Researcher: The target is DnaJ homolog subfamily C member 17 from Neoptera, possibly just one domain: MSNINLKDVDLYELLGILSTAATQEVKKAYRKKALSCHPDKNPDNPKAAELFHQLSKALEILTDESARAAYDRVLNAKKAAKLRHRELDSKRRKLKEELEAREQQAEKFAKQYHGYISKTDEQKLQVTDKFSPAPAS

The starting design is an 84-residue minibinder: MLTREEARREIERFRRELRRRLERAAGKEERDEAVEAFGRFVEWILEQALEFPPEEFEEIDEMLDRLLELAIRLEDRAAREARQ

Co-folded model of the target and the binder:
């Protein structure tokens, strides 16, 4: 069971602390939350076991200076990328709407032009037929 | 720029490379170097994914979540083995 949802909840949110929390604050938060889901108090409870595992991972990462620095780097990169992606996606949608509007205008013009050319060609053919019999005579 | 499928392949290739580096790491310096490389890779792949539609961007983000979990397990295992 590896449903750690880093997408939904980060390790700081899991512990209910700020990303600036000191190591002692991390340990204190871990102990407080781990009591409610500890296997001794929650036998045969898969949700409690998963939460306890997640809290244990959070403790290990956030109390190791190098691991915490790496985690913060990745967390910050993902957060920044999501914001930038949302902004770029919005710009792309506006451009797509503008291009579709231009394409619709071009299609309307092409239909009108095509109809005009076809009608004009028929009129030229009819005029030629009228004049052809007159000279023969 | 990478397509979604090319980005997926890059993540799978890096997963194998990360495993190899952490399994071969002799001490903390080599583990830290591997973890630093992982951070740079995450930044790089996310920059490529900025061009993706929302569904494809979310797929990459989810794959990076799974890679992060693996990186944590591999680093922890390597650290335990180094203490032996």
């Amino acid at each position: 069971m590896s449903n750690i949802n880093l997408k939904d909840v980060d390790l700081y949110e899991l512990l209910g602390i700020l990303s600036t929390a000191a190591t002692q604050e991390v340990k204190k938060a871990y102990r407080k939350k781990a009591l409610s889901c500890h296997p001794d108090k929650n036998p045969d409870n898969p949700k409690a076991a998963e939460l306890f595992h997640q809290l244990s991972k959070a403790l290990e990462i956030l109390t190791d200076e190098s691991a915490r620095a790496a985690y913060d780097r990745v967390l910050n990169a993902k957060k920044a990328a999501k914001l930038r992606h949302r902004e770029l996606d919005s710009k792309r949608r506006k451009l797509k709407e503008e291009l579709e509007a231009r394409e619709q205008q071009a299609e309307k013009f092409a239909k009108q032009y095509h109809g005009y050319i076809s009608k004009t060609d028929e009129q030229k053919l009819q005029v030629t037929d009228k004049f052809s019999p007159a000279p023969a005579s | 720029m990478l397509t979604r499928e090319e980005a997926r392949r890059e993540i799978e290739r890096f997963r194998r490379e990360l495993r190899r580096r952490l399994e071969r790491a002799a001490g903390k310096e080599e583990r830290d170097e591997a973890v630093e490389a992982f951070g740079r890779f995450v930044e790089w792949i996310l920059e490529q994914a900025l061009e993706f539609p929302p569904e494809e961007f979310e797929e990459i983000d989810e794959m990076l979540d799974r890679l992060l979990e693996l990186a944590i397990r591999l680093e922890d295992r390597a650290a335990r083995e180094a203490r032996q």

Where do they meet?

Modeller: Binder helices 2 and 3 and their connecting loop lie along a mostly helical target surface, including nonpolar Ile61, Val74, Ala77 and Ala81 and basic Arg73, Lys78, Lys82 and Arg84. All binding judgments here come from predicted interfaces, so structures and outcomes are computed, not measured. Each step mutates the baseline, the best binder so far.

Researcher: Binder Phe57 rests on target Ala81, Lys82 and His85, and binder Leu68 on target Leu6, Tyr71 and Val74. Does predicted binding drop with p.Phe57Tyr + p.Leu68Tyr?

Modeller: Yes, sharply, and no reliable pose emerges. Added bulk and hydroxyls may suit these packed sites poorly, though either mutation could be responsible.

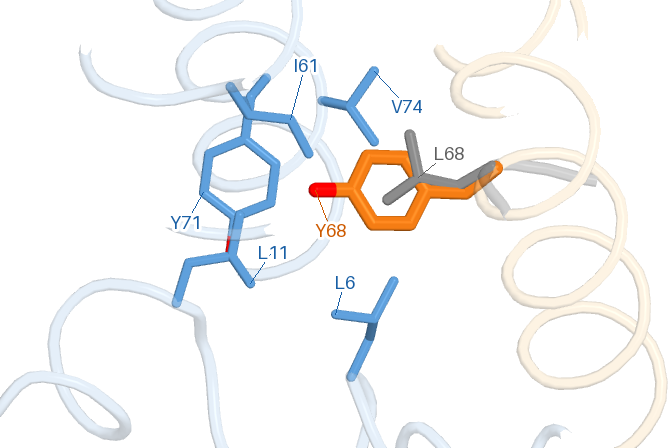
p.Leu68Tyr, overlaid on the earlier pose near target Leu6, Tyr71 and Val74, with the old side chain gray, the new orange and target residues blue. In every panel, a dashed line is a polar contact in that particular model; the discussion ignores those that don't recur across predictions.

Researcher: Binder Glu43 forms a salt bridge with target Arg73. Suppose p.Glu43Ser were introduced?

Modeller: Binding would probably weaken. Serine touches target Ala81 and hydrogen-bonds to Arg84, which apparently cannot replace the charge pair. Binder Leu50 also leaves target Ala81.

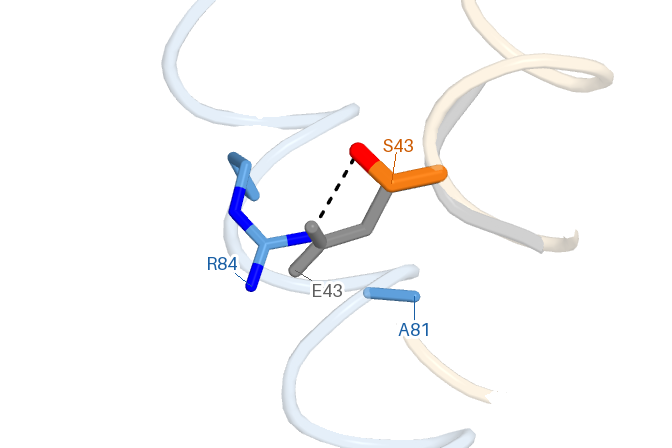
p.Glu43Ser beside target Ala81 and Arg84, with the old binder overlaid on the new pose.

Researcher: Binder Ala71 has no lasting target contact. How does p.Ala71Val compare with the baseline?

Modeller: It is predicted to outperform it and is carried forward. Valine has no lasting contact either, so the contacts don't explain the gain; better packing within the binder is one possibility.

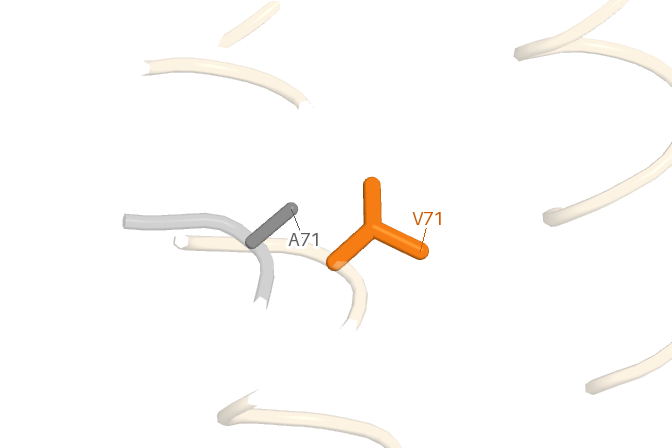
p.Ala71Val, with no target residue close enough to draw.

Researcher: Binder Gly39 grazes target Arg73. Does p.Gly39Trp make the association less stable?

Modeller: Yes, far less in the prediction, with no credible pose. Glycine probably lets the helices approach closely, leaving no room for an indole ring.

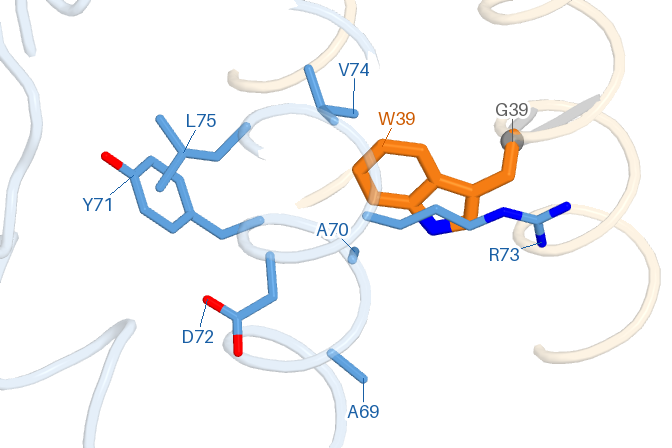
p.Gly39Trp, overlaid on the earlier pose beside target residues Ala69 through Leu75.

Researcher: In the loop, binder Phe52 makes a backbone hydrogen bond to target His85. Is p.Phe52Tyr a stronger or weaker binder?

Modeller: Much weaker, as modelled. The pose moves, Tyr52 keeps no regular target contact, and binder Glu69 leaves target Ile4. The hydroxyl may disturb how the loop sits, since a backbone bond needs no particular side chain.

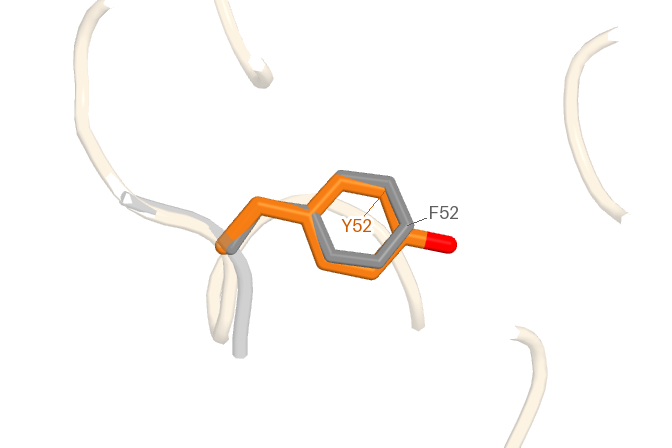
p.Phe52Tyr, with the old binder overlaid on the new pose and no target residue close enough to draw.

Researcher: Binder Leu46 lies against target Ala77, Lys78 and Ala81, and binder Ile72 against target Ile61. Judge p.Leu46Ala + p.Ile72Met: does binding drop?

Modeller: Yes, a steep drop is predicted. Met72 still meets target Ile61, while Ala46 only brushes Ala81. Lost nonpolar packing at 46 is a plausible cause, but neither mutation is tested alone.

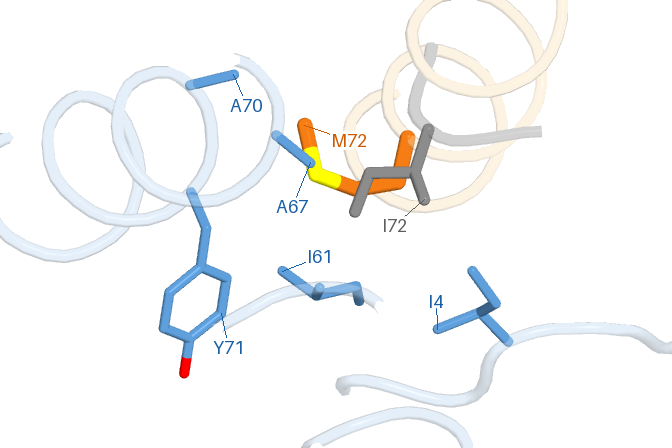
p.Ile72Met among target Ile4, Ile61, Ala67, Ala70 and Tyr71.

Researcher: Binder Asp61 touches target Lys78 and forms salt bridges with it and Lys82. What would p.Asp61Glu do?

Modeller: It would likely improve binding, and it joins the baseline. Glu61 still touches Lys78 but bridges only to Lys82. Binder Lys28 and Glu62 gain salt bridges to target Glu65 and Lys7 respectively, and binder Val35 reaches target Ala69. The longer acid may let the whole binder settle better.

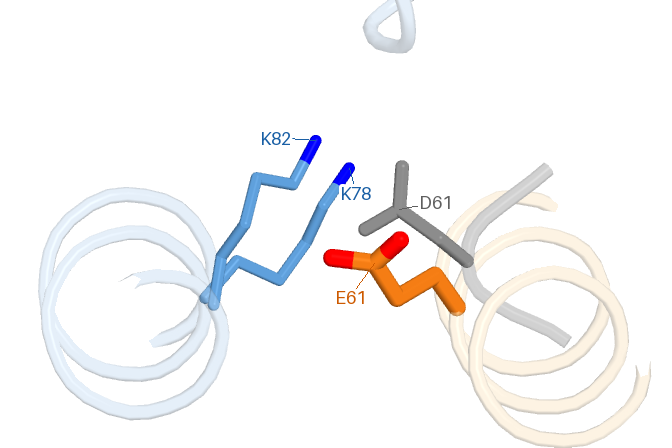
p.Asp61Glu beside target Lys78 and Lys82.

Researcher: Back at binder Phe52, with its backbone bond to target His85, evaluate p.Phe52Met.

Modeller: It probably matches the baseline, which stays. The bond persists, suggesting that the loop needs no aromatic ring.

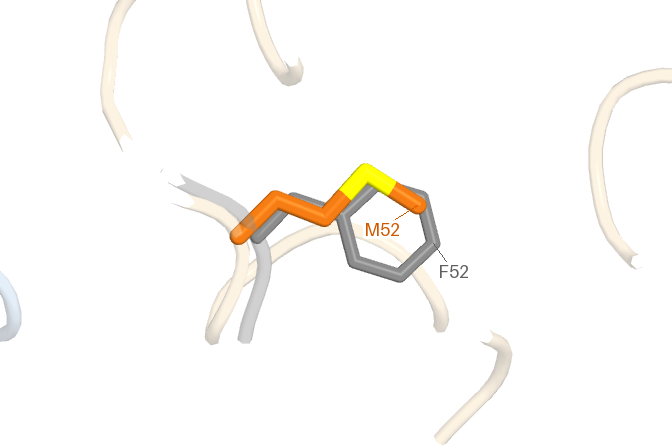
p.Phe52Met, with no target residue within drawing range.

Researcher: Binder Leu50 contacts target Ala81, Arg84, His85 and Leu88, and makes a backbone hydrogen bond to Arg92. Does p.Leu50Glu destabilize the association?

Modeller: Yes, it is predicted to be less stable. Glu50 bridges to Arg84 and still touches Leu88, but loses Ala81 and His85. The Arg92 bond passes to binder Glu51, and binder Lys28 loses its salt bridge. A new charge pair seems poor compensation for leucine's broad packing.

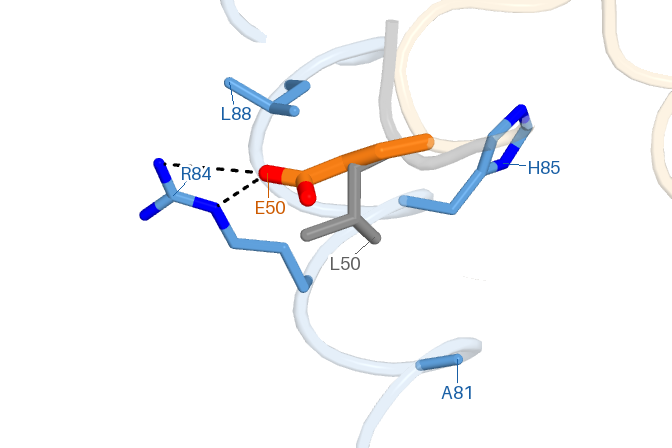
p.Leu50Glu among target Ala81, Arg84, His85 and Leu88.

Researcher: Binder Glu36 pairs with target Arg73, and Leu50 has the contacts just described. Is p.Glu36Leu + p.Leu50Ile stronger or weaker?

Modeller: Weaker, by prediction. Leu36 only skims Arg73, and Ile50 keeps just target Ala81 and Arg84. Binder Asp76 also nears target Asp64, a like charge. The lost bridge, isoleucine's different branching or both could matter.

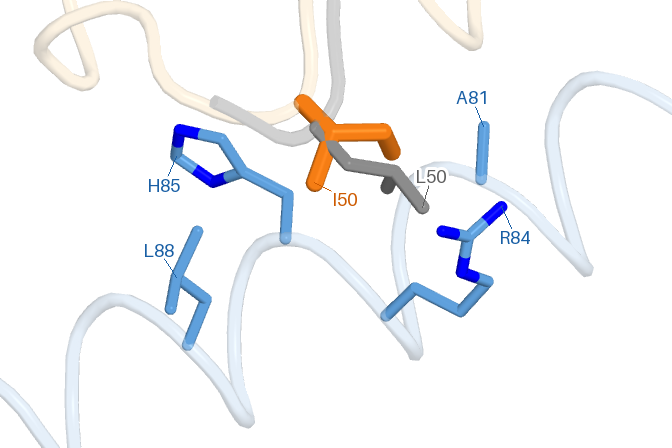
p.Leu50Ile among target Ala81, Arg84, His85 and Leu88.

Researcher: Binder Asp65 touches target Leu6 and pairs with Lys78. Does binding drop with p.Asp65Glu?

Modeller: No, predicted binding holds steady, and the baseline stays. Glutamate keeps both contacts and also touches target Lys7, so either acid seems adequate.

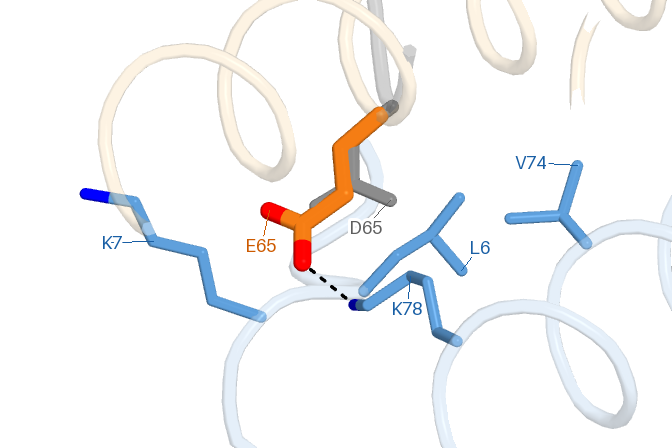
p.Asp65Glu near target Leu6, Lys7, Val74 and Lys78.

Researcher: Binder Lys28 pairs with target Glu65, while binder Glu61 touches target Lys78 and pairs with Lys82. Suppose we introduce p.Lys28Phe + p.Glu61Ile?

Modeller: Binding would probably weaken greatly, and no dependable pose is found. Two charge pairs become impossible and nonpolar groups would face charged ones, a likely cause that cannot be pinned on either mutation.

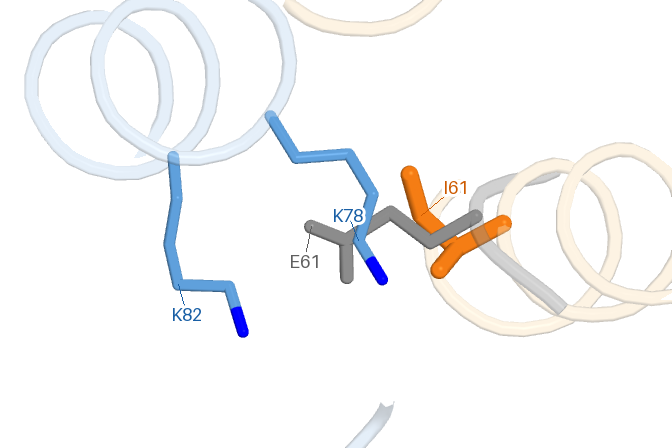
p.Glu61Ile, overlaid on the earlier pose beside target Lys78 and Lys82.

Researcher: Binder Ile72 nestles against target Ile4 and Ile61. How does p.Ile72Glu measure up?

Modeller: It is predicted to fall far below the baseline. Glu72 bridges to target Lys57 and still touches Ile61, but loses Ile4. Despite some new contacts elsewhere, binder Leu68 leaves target Leu6, and binder Glu61 loses target Lys82. Placing a carboxylate in this nonpolar patch probably costs more than the bridge returns.

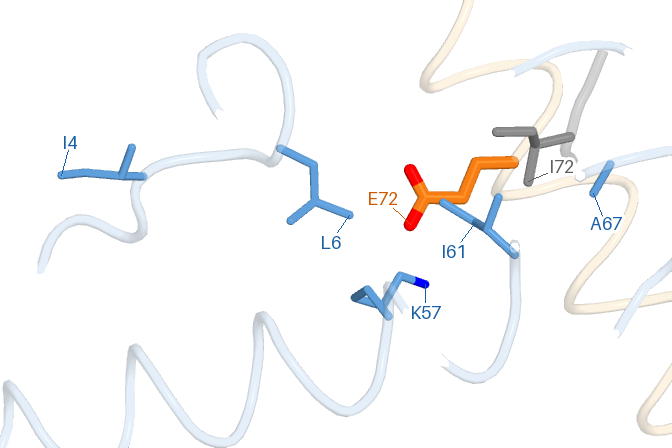
p.Ile72Glu among target Ile4, Leu6, Lys57, Ile61 and Ala67.

Researcher: Binder Leu46 covers target Ala77, Lys78 and Ala81, and binder Phe52 bonds to target His85. Does p.Leu46Ile + p.Phe52Met make the association less stable?

Modeller: No, computed stability is about the same, so the baseline stays. Ile46 keeps only Ala77, Met52 has no persistent contact, and binder Pro54 and Phe57 lose some packing. Binder Leu50 takes up a backbone bond to His85, which may compensate, though the contacts don't fully explain the tolerance.

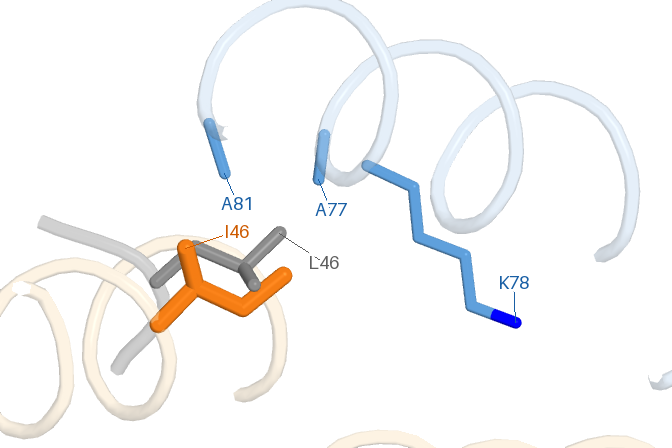
p.Leu46Ile beside target Ala77, Lys78 and Ala81.

Researcher: Again at binder Phe52, whose backbone bonds to target His85, is p.Phe52Leu stronger or weaker?

Modeller: Neither; it is predicted on par and is not adopted. The bond remains. Phenylalanine, methionine and leucine all serve, pointing to tyrosine's hydroxyl as the likely difficulty earlier.

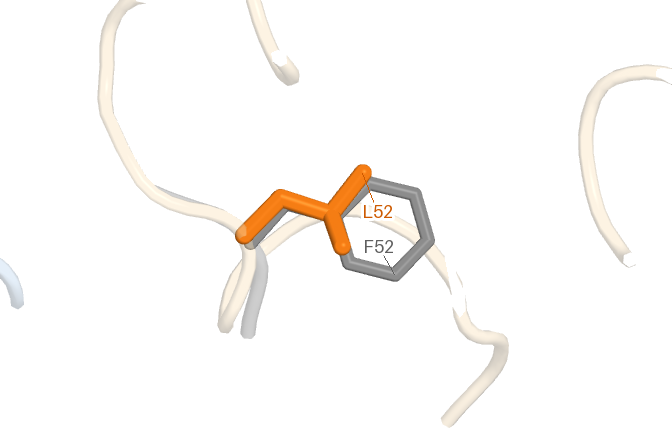
p.Phe52Leu, with no target residue near enough to show.

Researcher: Binder Asp32 just brushes target Ser66, and binder Asp76 sits near the like charge of target Glu60. Judge p.Asp32Leu + p.Asp76Leu: does binding drop?

Modeller: No, predicted binding climbs, and both are kept. Leu32 rests on target Ser66, and Leu76 on target Glu60, Asp64 and Ala67. Binder Glu75 gains a hydrogen bond to Ser66 and contact with Ala67, while binder Arg80 bridges to Glu60. Less repulsion and more packing probably help, though the credit cannot be divided.

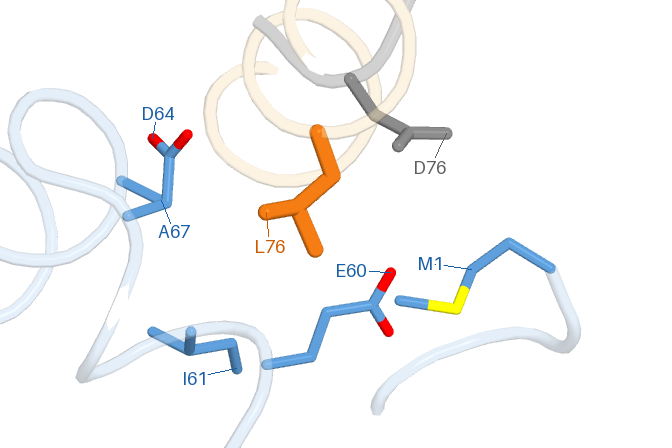
p.Asp76Leu among target Met1, Glu60, Ile61, Asp64 and Ala67.

Researcher: Which design is best overall?

Modeller: The one carrying p.Asp32Leu + p.Asp61Glu + p.Ala71Val + p.Asp76Leu, predicted to bind far better than the start, with a confidently modelled interface: MLTREEARREIERFRRELRRRLERAAGKEERLEAVEAFGRFVEWILEQALEFPPEEFEEIEEMLDRLLELVIRLELRAAREARQ

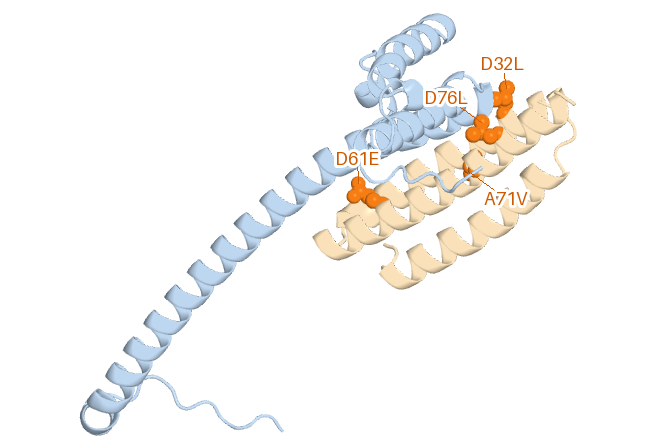
The final complex, target pale blue and binder pale orange, with side chains that differ from the start as orange spheres.

Researcher: What does this target want from a binder?

Modeller: The predictions favor a nonpolar strip along its helices: binder Phe38, Val42 and Leu68 on target Val74, leucine or isoleucine at 46 on Ala77, Leu50 and Phe57 around Ala81 and His85, and Ile72 on Ile61. They also favor a nonpolar side chain at loop position 52, valine at 71, and leucines together at 32 and 76.

Around that strip they favor complementary charges: binder Glu36 and Glu43 for target Arg73, Glu61 for Lys82, either acid at 65 for Lys78, and Lys28 and Arg80 for Glu65 and Glu60 respectively.

They disfavor tryptophan at 39, tyrosine at 52, and glutamate at 50 or 72, even though it gains a salt bridge. On the evidence of paired mutations only, they also argue against tyrosines at 57 and 68, alanine at 46, nonpolar replacements at 28 and 61, and an acid at 76 facing the target's acidic patch.